# Fitting a nanobody to ribosomal protein bS6

How does a binder cover a surface that is both oily and charged? This site on the bacterial small ribosomal subunit protein bS6 mixes aliphatic and aromatic side chains with glutamate and lysines, across strands and neighbouring helices. Hiding nonpolar groups from water is favorable, but burying a charge without a partner is costly.

Target sequence: MNYYENLLVLDSSLDEKALNDAVDRVKNVILKKGGEILKAENWGLNKLAYVLKKHKKGVYMLLVFKAPPATIADLEKFFKVLDPLIKFLIIKLTRKQIEAVENSIVEAENKKVEAEAESNKTETAPAVEEG

Starting nanobody: DVQLQESGGGSVQAGGSLTLSCTASGLVFAAHTMGWYRQAPGKERELIATIRFIIYPDYKDSVQGRFIITRDNTGDNTKSTVTLQMNRLKPEDTAVYYCNTEDLFSKEQTWGQGTRVTVSS

This is the structural model for those sequences.
């Protein structure tokens, strides 16, 4: 199992359903190989660099996942036939980067658990956020 | 036009802390690595920390555990701010510190003007 990040740049003309469908198909390639999706961030249309091709903007989607190395070849073959995909990058994470990803995930889960525990246990003084 | 604005340099005694900040603007930075380099007098510029997106920091061994790089993208990735928190500073950390961006697709780099850090013993 290796850890990877996968930046997808998708056709900006996709509606939300088509975008989600395309991303789900990518996720399915990973899952069918015994991989696990660790993070999926939709950076949306408003988060794009300017035109990547002359007539189009792109929607940036970041996936972080772990999977057997053979999964990468399958993803690259699938990307050749994924029509809305403009560009992609797949980068293998280093040990230090894997640690950062795992800490980020643990930190987010702890905050979610704390919020759920407070709402469930009738303790009400939520930790106040400073902006 | 990509613009980098660095701040936070200065003088500090050994063992102290400083925080450097760099804001990149003018492009969408979703597909950029940001980093810090430093150049001590008479030495070559060296990479000390990078961060890809907001969660992939990487450090040179000499600063690992003392320096913390973080990144925040705002304005739908039209601004990217990278911060270098420097703790337990040593005189050997004295250098001009440069912010850098690198486009992951084109490999094009942009550099800041540099900010001086002096650590006295």
């Amino acid at each position: 199992m290796n850890y990877y990040e996968n930046l997808l740049v998708l056709d900006s003309s996709l509606d939300e359903k088509a975008l989600n469908d395309a991303v789900d198909r990518v996720k399915n390639v990973i899952l069918k190989k015994g991989g696990e999706i660790l993070k999926a961030e939709n950076w949306g249309l408003n988060k794009l660099a300017y035109v990547l091709k002359k007539h189009k903007k792109g929607v940036y989607m970041l996936l972080v996942f772990k999977a057997p190395p053979a999964t990468i070849a399958d993803l690259e073959k699938f990307f050749k036939v994924l029509d809305p995909l403009i560009k992609f990058l797949i980068i293998k994470l280093t040990r230090k980067q894997i640690e950062a990803v795992e800490n980020s995930i643990v930190e987010a889960e702890n905050k979610k658990v704390e919020a759920e525990a407070e709402s469930n246990k009738t303790e009400t003084a939520p930790a106040v956020e400073e902006g | 036009d990509v613009q980098l604005q660095e701040s936070g340099g200065g003088s500090v005694q050994a063992g102290g802390s400083l925080t450097l900040s760099c804001t990149a603007s003018g492009l969408v930075f979703a597909a950029h690595t940001m980093g810090w380099y430093r150049q001590a007098p008479g030495k070559e510029r060296e990479l000390i920390a990078t961060i890809r997106f907001i969660i992939y920091p990487d450090y040179k061994d000499s600063v690992q555990g003392r320096f913390i790089i973080t990144r925040d993208n705002t304005g739908d990735n039209t601004k990217s701010t990278v911060t270098l928190q420097m703790n337990r500073l040593k005189p050997e950390d004295t250098a001009v510190y440069y912010c850098n961006t690198e486009d992951l697709f084109s490999k094009e780099q942009t550099w800041g003007q540099g900010t001086r850090v002096t650590v006295s013993s």

All structures and binding effects here come from computer modelling, not measurement. Residues are numbered sequentially along each chain, not by an antibody scheme. Each trial makes one or more replacements in the parent sequence, the best design up to that point.

## Trial 1

Is aspartate in place of the binder's Ile54 an upgrade over the parent sequence?

Result: Yes, it is a predicted upgrade.

Neither side chain keeps a steady hold on the target from this spot in CDR2, the second binding loop, so the effect is probably indirect. The pose shifts: binder Val28 moves from target Lys47 to Tyr60, binder Phe29 meets target Trp43, and framework Asn77 hydrogen-bonds to that tryptophan's backbone. Binder Arg52 leaves target Ile91. Asp54 is carried forward.

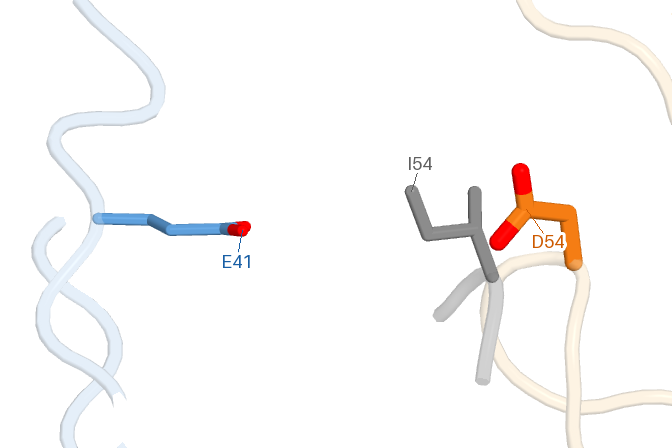
Aspartate in place of Ile54 near target Glu41, with the old side chain gray, the new one orange and the target blue. Only one of the repeated predictions is pictured each time, with dashes for its possible hydrogen bonds; only those that persist from model to model count as bonds in the text.

## Trial 2

What does serine in place of the binder's Arg52 do to the interaction?

Result: It greatly loosens the predicted interaction.

Arg52, in CDR2, forms a salt bridge with target Glu5. Serine has neither the charge nor the reach for that pairing, which may be why the variant cannot be placed reliably on the target.

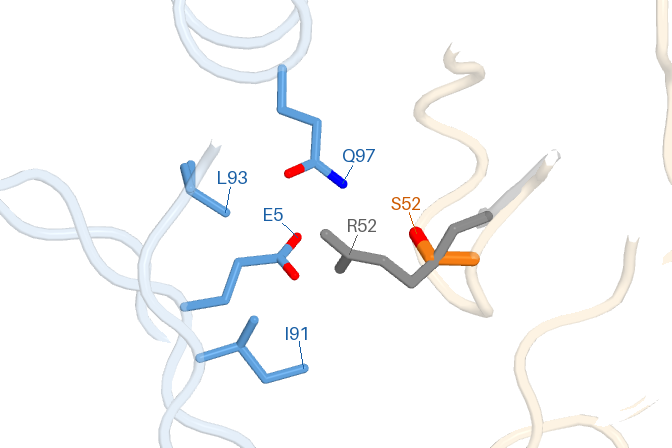
Serine in place of Arg52, with target Glu5, Ile91, Leu93 and Gln97.

## Trial 3

How does binding shift, if at all, with glutamine in place of the binder's Pro57?

Result: Predicted binding shifts upward.

This CDR2 proline only grazes target Lys96, whereas glutamine makes a backbone hydrogen bond to it. Binder Ile55 also settles against target Ala100 and Val101. Releasing proline's backbone constraint may let this version of the loop approach the helix. Gln57 joins the parent sequence.

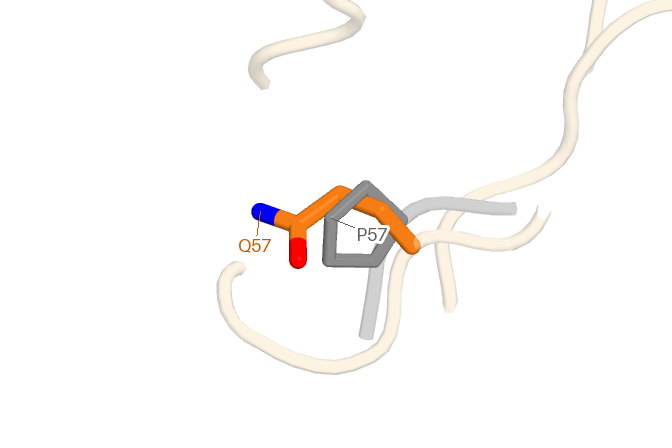
Glutamine in place of Pro57, with no target residue near enough to draw.

## Trial 4

Where does the binder with arginine in place of Asp54 stand relative to the parent sequence?

Result: Behind it in predicted binding.

Position 54 still has no lasting partner. Binder Val28 loses target Tyr60, although binder Phe53 meets target Glu5 and binder Asp58 pairs with target Lys96. These contacts do not clearly explain the preference for aspartate.

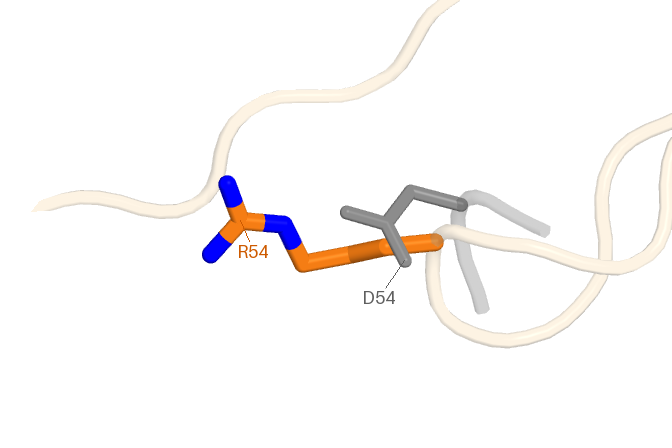
Arginine in place of Asp54, with no target residue near enough to draw.

## Trial 5

Gain, loss or no change from valine in place of the binder's Ala30?

Result: A predicted loss.

Either residue at this CDR1 position rests against target Trp43. With valine, however, binder Phe29 and Asn77 lose that tryptophan and Ile55 loses target Ala100, despite new contacts with target Glu5 and Lys96. In these surroundings, the extra bulk seems to displace its neighbours.

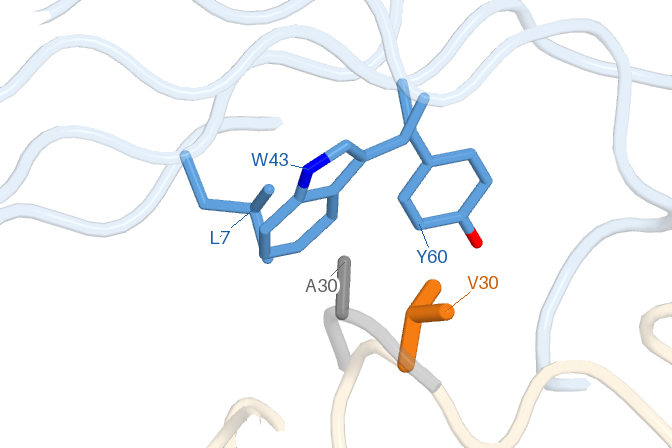
Valine in place of Ala30, with target Leu7, Trp43 and Tyr60.

## Trial 6

Is asparagine in place of the binder's Arg52 an upgrade?

Result: No, it is a severe predicted downgrade.

The salt bridge to target Glu5 cannot form, and no dependable arrangement of the complex emerges. Asparagine, like serine, can hydrogen-bond, so polarity alone appears to be no substitute for arginine's length and positive charge.

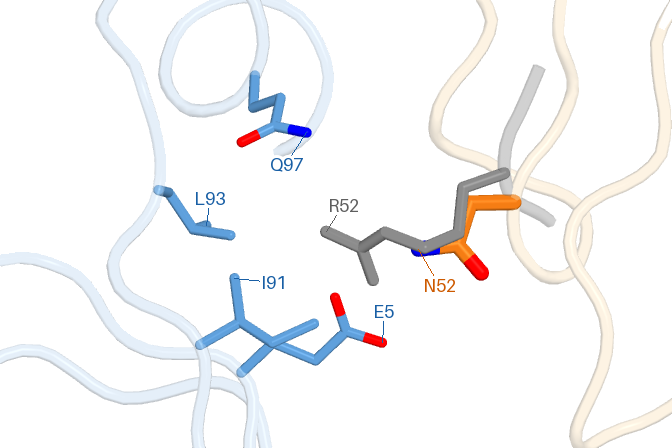
Asparagine in place of Arg52, with target Glu5, Ile91, Leu93 and Gln97.

## Trial 7

What happens to the interaction when the binder has isoleucine in place of Tyr56, lysine in place of Tyr59 and valine in place of Phe105?

Result: The modelled interaction loosens sharply.

In the parent sequence, Tyr56 of CDR2 hydrogen-bonds to target Glu5 and lies along the helix, while Tyr59 just brushes target Lys96. Phe105 of CDR3 covers target Leu7, Val9, Lys87, Phe88 and Leu89. The variant's placement is uncertain. Losing well-seated rings is a plausible cause, but no single replacement can be blamed.

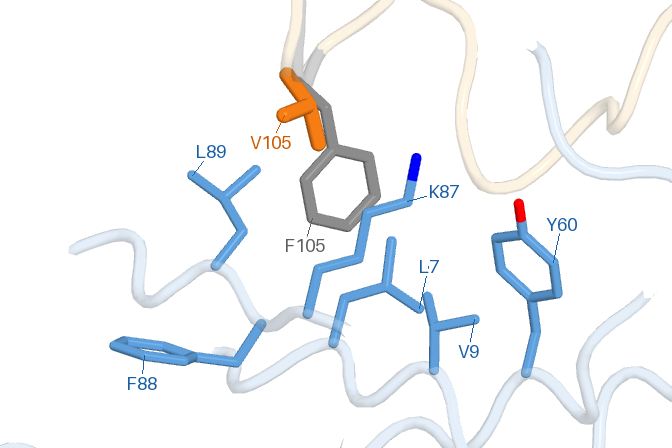
Valine in place of Phe105, laid onto the earlier pose, with target Leu7, Val9, Tyr60, Lys87, Phe88 and Leu89.

## Trial 8

How does binding shift, if at all, with valine in place of the binder's Tyr56?

Result: Computed binding shifts downward.

Tyrosine hydrogen-bonds to target Glu5 and leans on it and on Gln97, Ala100 and Val101. Valine keeps none of this, presumably because it is short and has no polar group. New contacts from binder Val28, Ala30 and Phe53 apparently do not compensate.

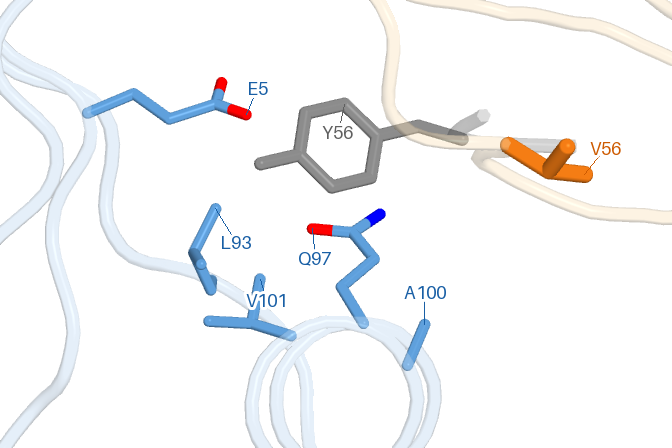
Valine in place of Tyr56, with target Glu5, Leu93, Gln97, Ala100 and Val101.

## Trial 9

Where does the binder with serine in place of Ala30 stand?

Result: Behind the parent sequence in predicted binding.

Alanine's methyl group touches target Trp43. Serine finds no stable contact, and binder Phe29 also loses that ring. A hydroxyl, which is costly to strip of water, probably suits this aromatic patch poorly.

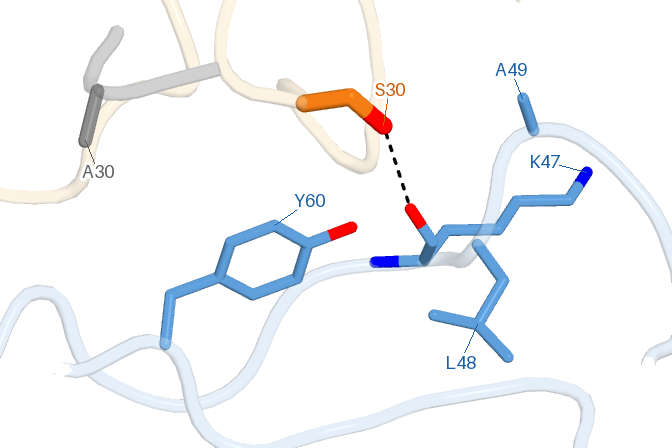
Serine in place of Ala30, with the old binder laid onto the new pose beside target Lys47, Leu48, Ala49 and Tyr60.

## Trial 10

Gain, loss or no change from tryptophan in place of Phe29, serine in place of Tyr56 and valine in place of Asp103 in the binder?

Result: A large predicted loss.

Beforehand, Phe29 of CDR1 rests on target Trp43, Tyr56 spans target Glu5 and the helix, and Asp103 of CDR3 scarcely reaches target Ala49. Afterward, the complex is too uncertain to read. Trial 8 makes the missing tyrosine a suspect, though the other replacements may contribute.

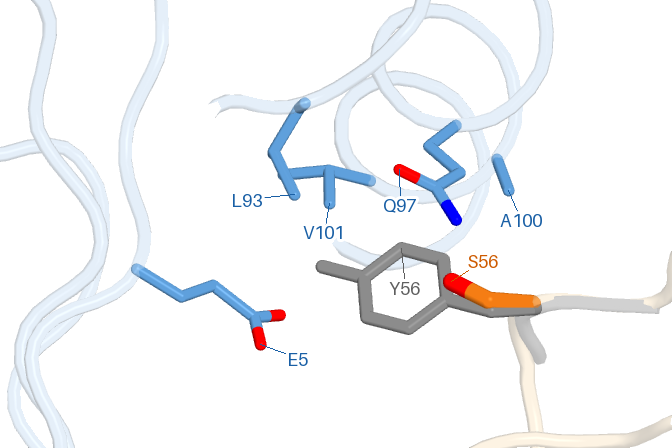
Serine in place of Tyr56, laid onto the earlier pose, with target Glu5, Leu93, Gln97, Ala100 and Val101.

## Trial 11

Is tyrosine in place of the binder's Leu104 an upgrade?

Result: No, it is a predicted downgrade.

This CDR3 leucine touches target Leu89. Tyrosine keeps that contact, adds Leu7 and Ile91, and hydrogen-bonds to Glu5. Other contacts appear too, but binder Tyr56 stops resting against Glu5, Val28 leaves target Tyr60, and Asn77 loses its bond to target Trp43. The larger ring may win its contacts at the expense of the wider fit.

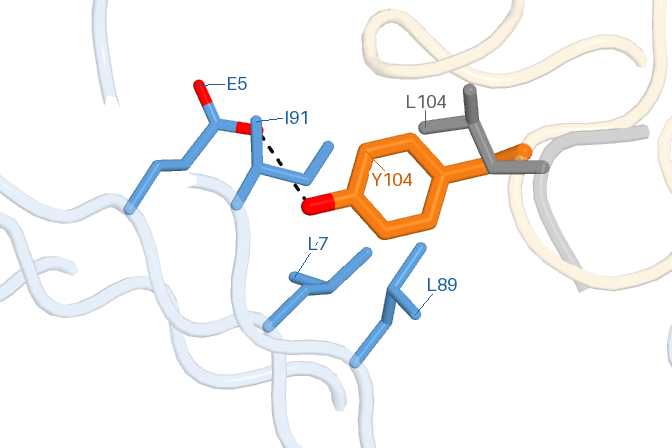
Tyrosine in place of Leu104, with target Glu5, Leu7, Leu89 and Ile91.

## Trial 12

What does leucine in place of the binder's Val28 do to the interaction?

Result: It loosens the predicted interaction.

Both side chains lie against target Asn46 and Tyr60. Binder Phe53, Asp58 and Asn77 gain contacts, but Phe29 comes away from target Trp43, as in trials 5 and 9. The longer leucine may nudge CDR1 out of position.

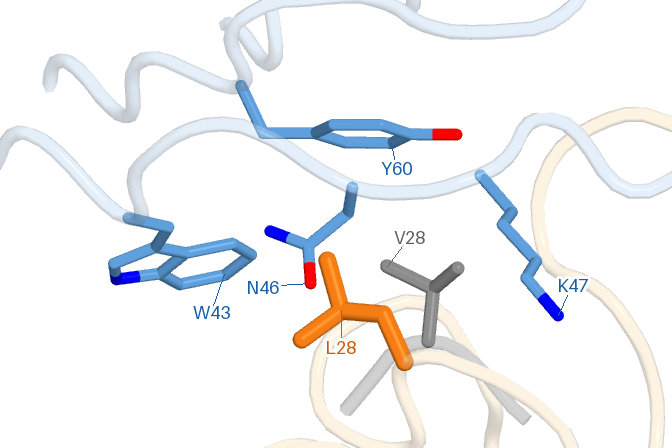
Leucine in place of Val28, with target Trp43, Asn46, Lys47 and Tyr60.

## Trial 13

How does binding shift, if at all, with isoleucine in place of the binder's Phe105?

Result: Predicted binding shifts downward.

Isoleucine retains target Leu7 and Lys87 but gives up Val9, Phe88 and Leu89. Both side chains are hydrophobic, so the breadth of the flat ring is probably what suits this stretch of sheet.

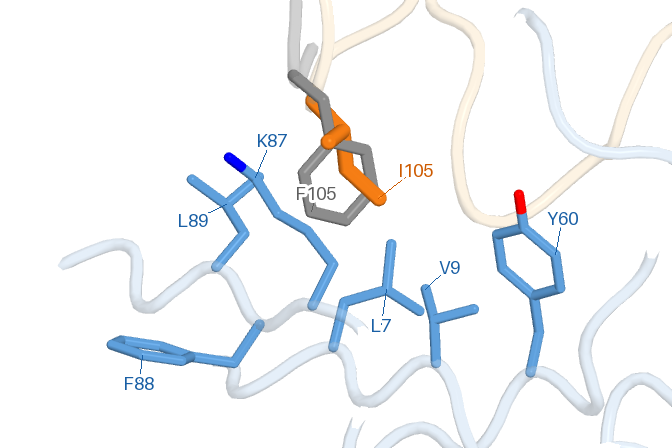
Isoleucine in place of Phe105, with target Leu7, Val9, Tyr60, Lys87, Phe88 and Leu89.

## Trial 14

Where does the binder with tryptophan in place of Tyr56 stand?

Result: Far behind the parent sequence in predicted binding.

Tryptophan still hydrogen-bonds to target Glu5 and touches Gln97, Ala100 and Val101, but no longer lies against the glutamate. Binder Ile55 loses the helix and Phe29 loses target Trp43, while Phe53 and Asp58 gain partners. Crowding is plausible, though the contacts do not fully explain so large a drop.

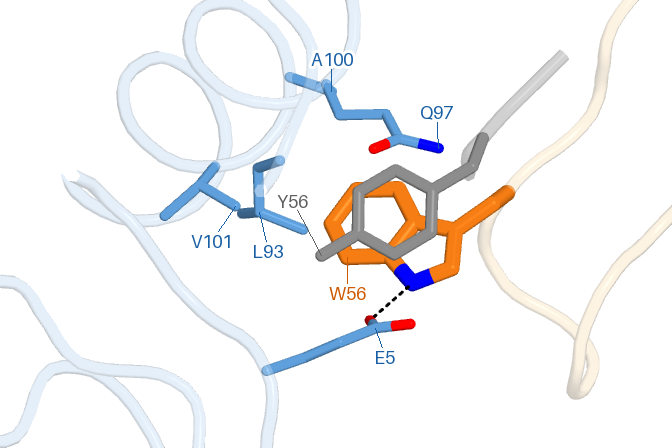
Tryptophan in place of Tyr56, with target Glu5, Leu93, Gln97, Ala100 and Val101.

## Trial 15

Gain, loss or no change from valine in place of Ala30, glycine in place of Phe53 and proline in place of Gln57 in the binder?

Result: A predicted gain.

Val30 now reaches target Leu7 and Tyr60 as well as Trp43. In CDR2, Gly53 gives up phenylalanine's contacts with target Trp43 and Leu62, and Pro57 gives up the backbone bond to target Lys96.

Valine alone fares worse in trial 5, and glutamine beats proline in trial 3, so context matters. Positions 30 and 53 both border target Trp43, and removing the phenyl ring may make room for valine, but this trial does not separate the contributions. All three replacements are carried forward.

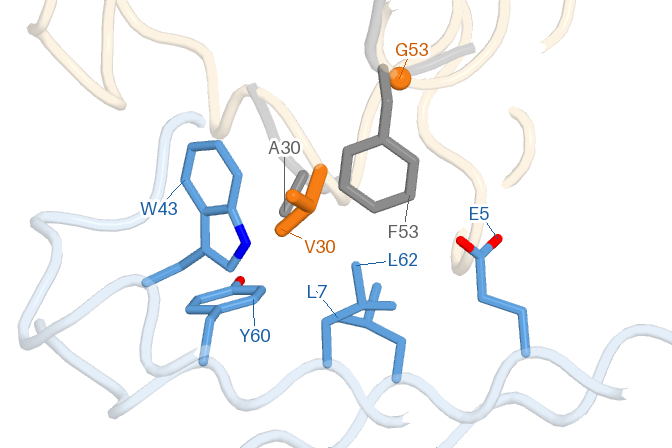
Valine in place of Ala30 and glycine in place of Phe53, with target Glu5, Leu7, Trp43, Tyr60 and Leu62.

## Trial 16

Is isoleucine in place of the binder's Leu27 an upgrade?

Result: No, it is predicted to be a sideways move.

Neither residue engages the target consistently from this CDR1 position, so exchanging similar side chains probably alters little. The parent sequence keeps leucine.

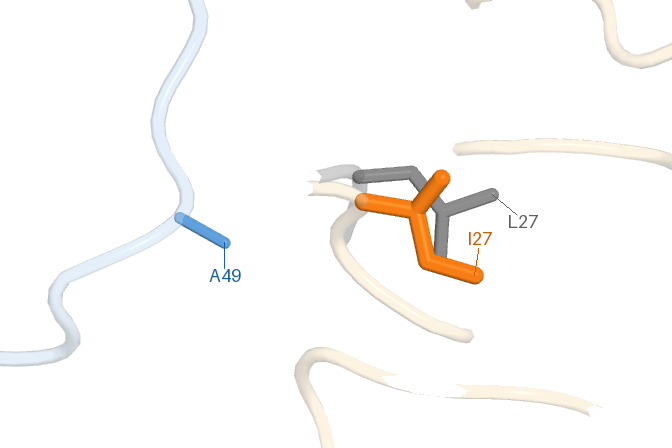
Isoleucine in place of Leu27, with target Ala49.

## Trial 17

What does tyrosine in place of Leu104 do to the interaction in the current parent sequence?

Result: It greatly loosens the predicted interaction.

Leucine now only skims target Leu89, yet with tyrosine the binder has no trustworthy placement. Together with trial 11, this suggests that even a lightly engaged position can lack room for a larger ring.

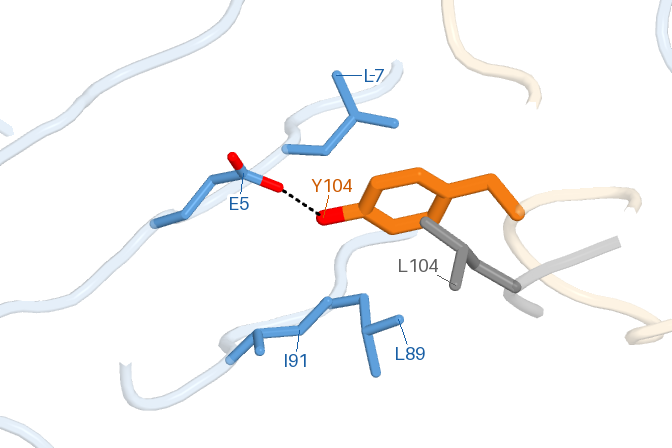
Tyrosine in place of Leu104, with target Glu5, Leu7, Leu89 and Ile91.

## The resulting design

The best design comes from trial 15. It differs from the start by Val30, Gly53 and Asp54, with Pro57 restored. Its predicted binding is far better than the starting nanobody's, and its interface is modelled with confidence.

Final sequence: DVQLQESGGGSVQAGGSLTLSCTASGLVFVAHTMGWYRQAPGKERELIATIRGDIYPDYKDSVQGRFIITRDNTGDNTKSTVTLQMNRLKPEDTAVYYCNTEDLFSKEQTWGQGTRVTVSS

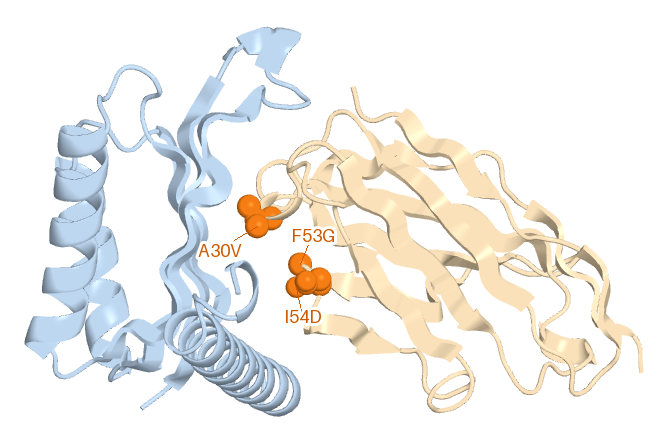
The final complex, with the target pale blue, the binder pale orange and the side chains that differ from the start as orange spheres.

## What this target wants from a binder

Around target Glu5, the predictions favor a long, positive arginine at binder position 52 and a tyrosine at 56, which hydrogen-bonds to the glutamate while lying along the helix. Binder Ile55 adds nonpolar contact with that helix, and Asp58 pairs with target Lys96. Aspartate is favored at 54, apparently for indirect reasons.

On the sheet, they favor a broad phenylalanine at binder position 105, over target Leu7, Val9 and Lys87 through Leu89. Target Trp43 and Tyr60 are covered by the binder's nonpolar Val28, Phe29, Val30 and Ala31, with Asn77 bonding to the tryptophan's backbone. Position 30 does best small and nonpolar, and valine is favored there only in the combination with Gly53 and Pro57.

The predictions argue against short, neutral residues at binder position 52, valine or tryptophan at 56, serine at 30, leucine at 28, arginine at 54, tyrosine at 104 and isoleucine at 105. They favor side chains that fit alongside their neighbours over those that merely add contacts.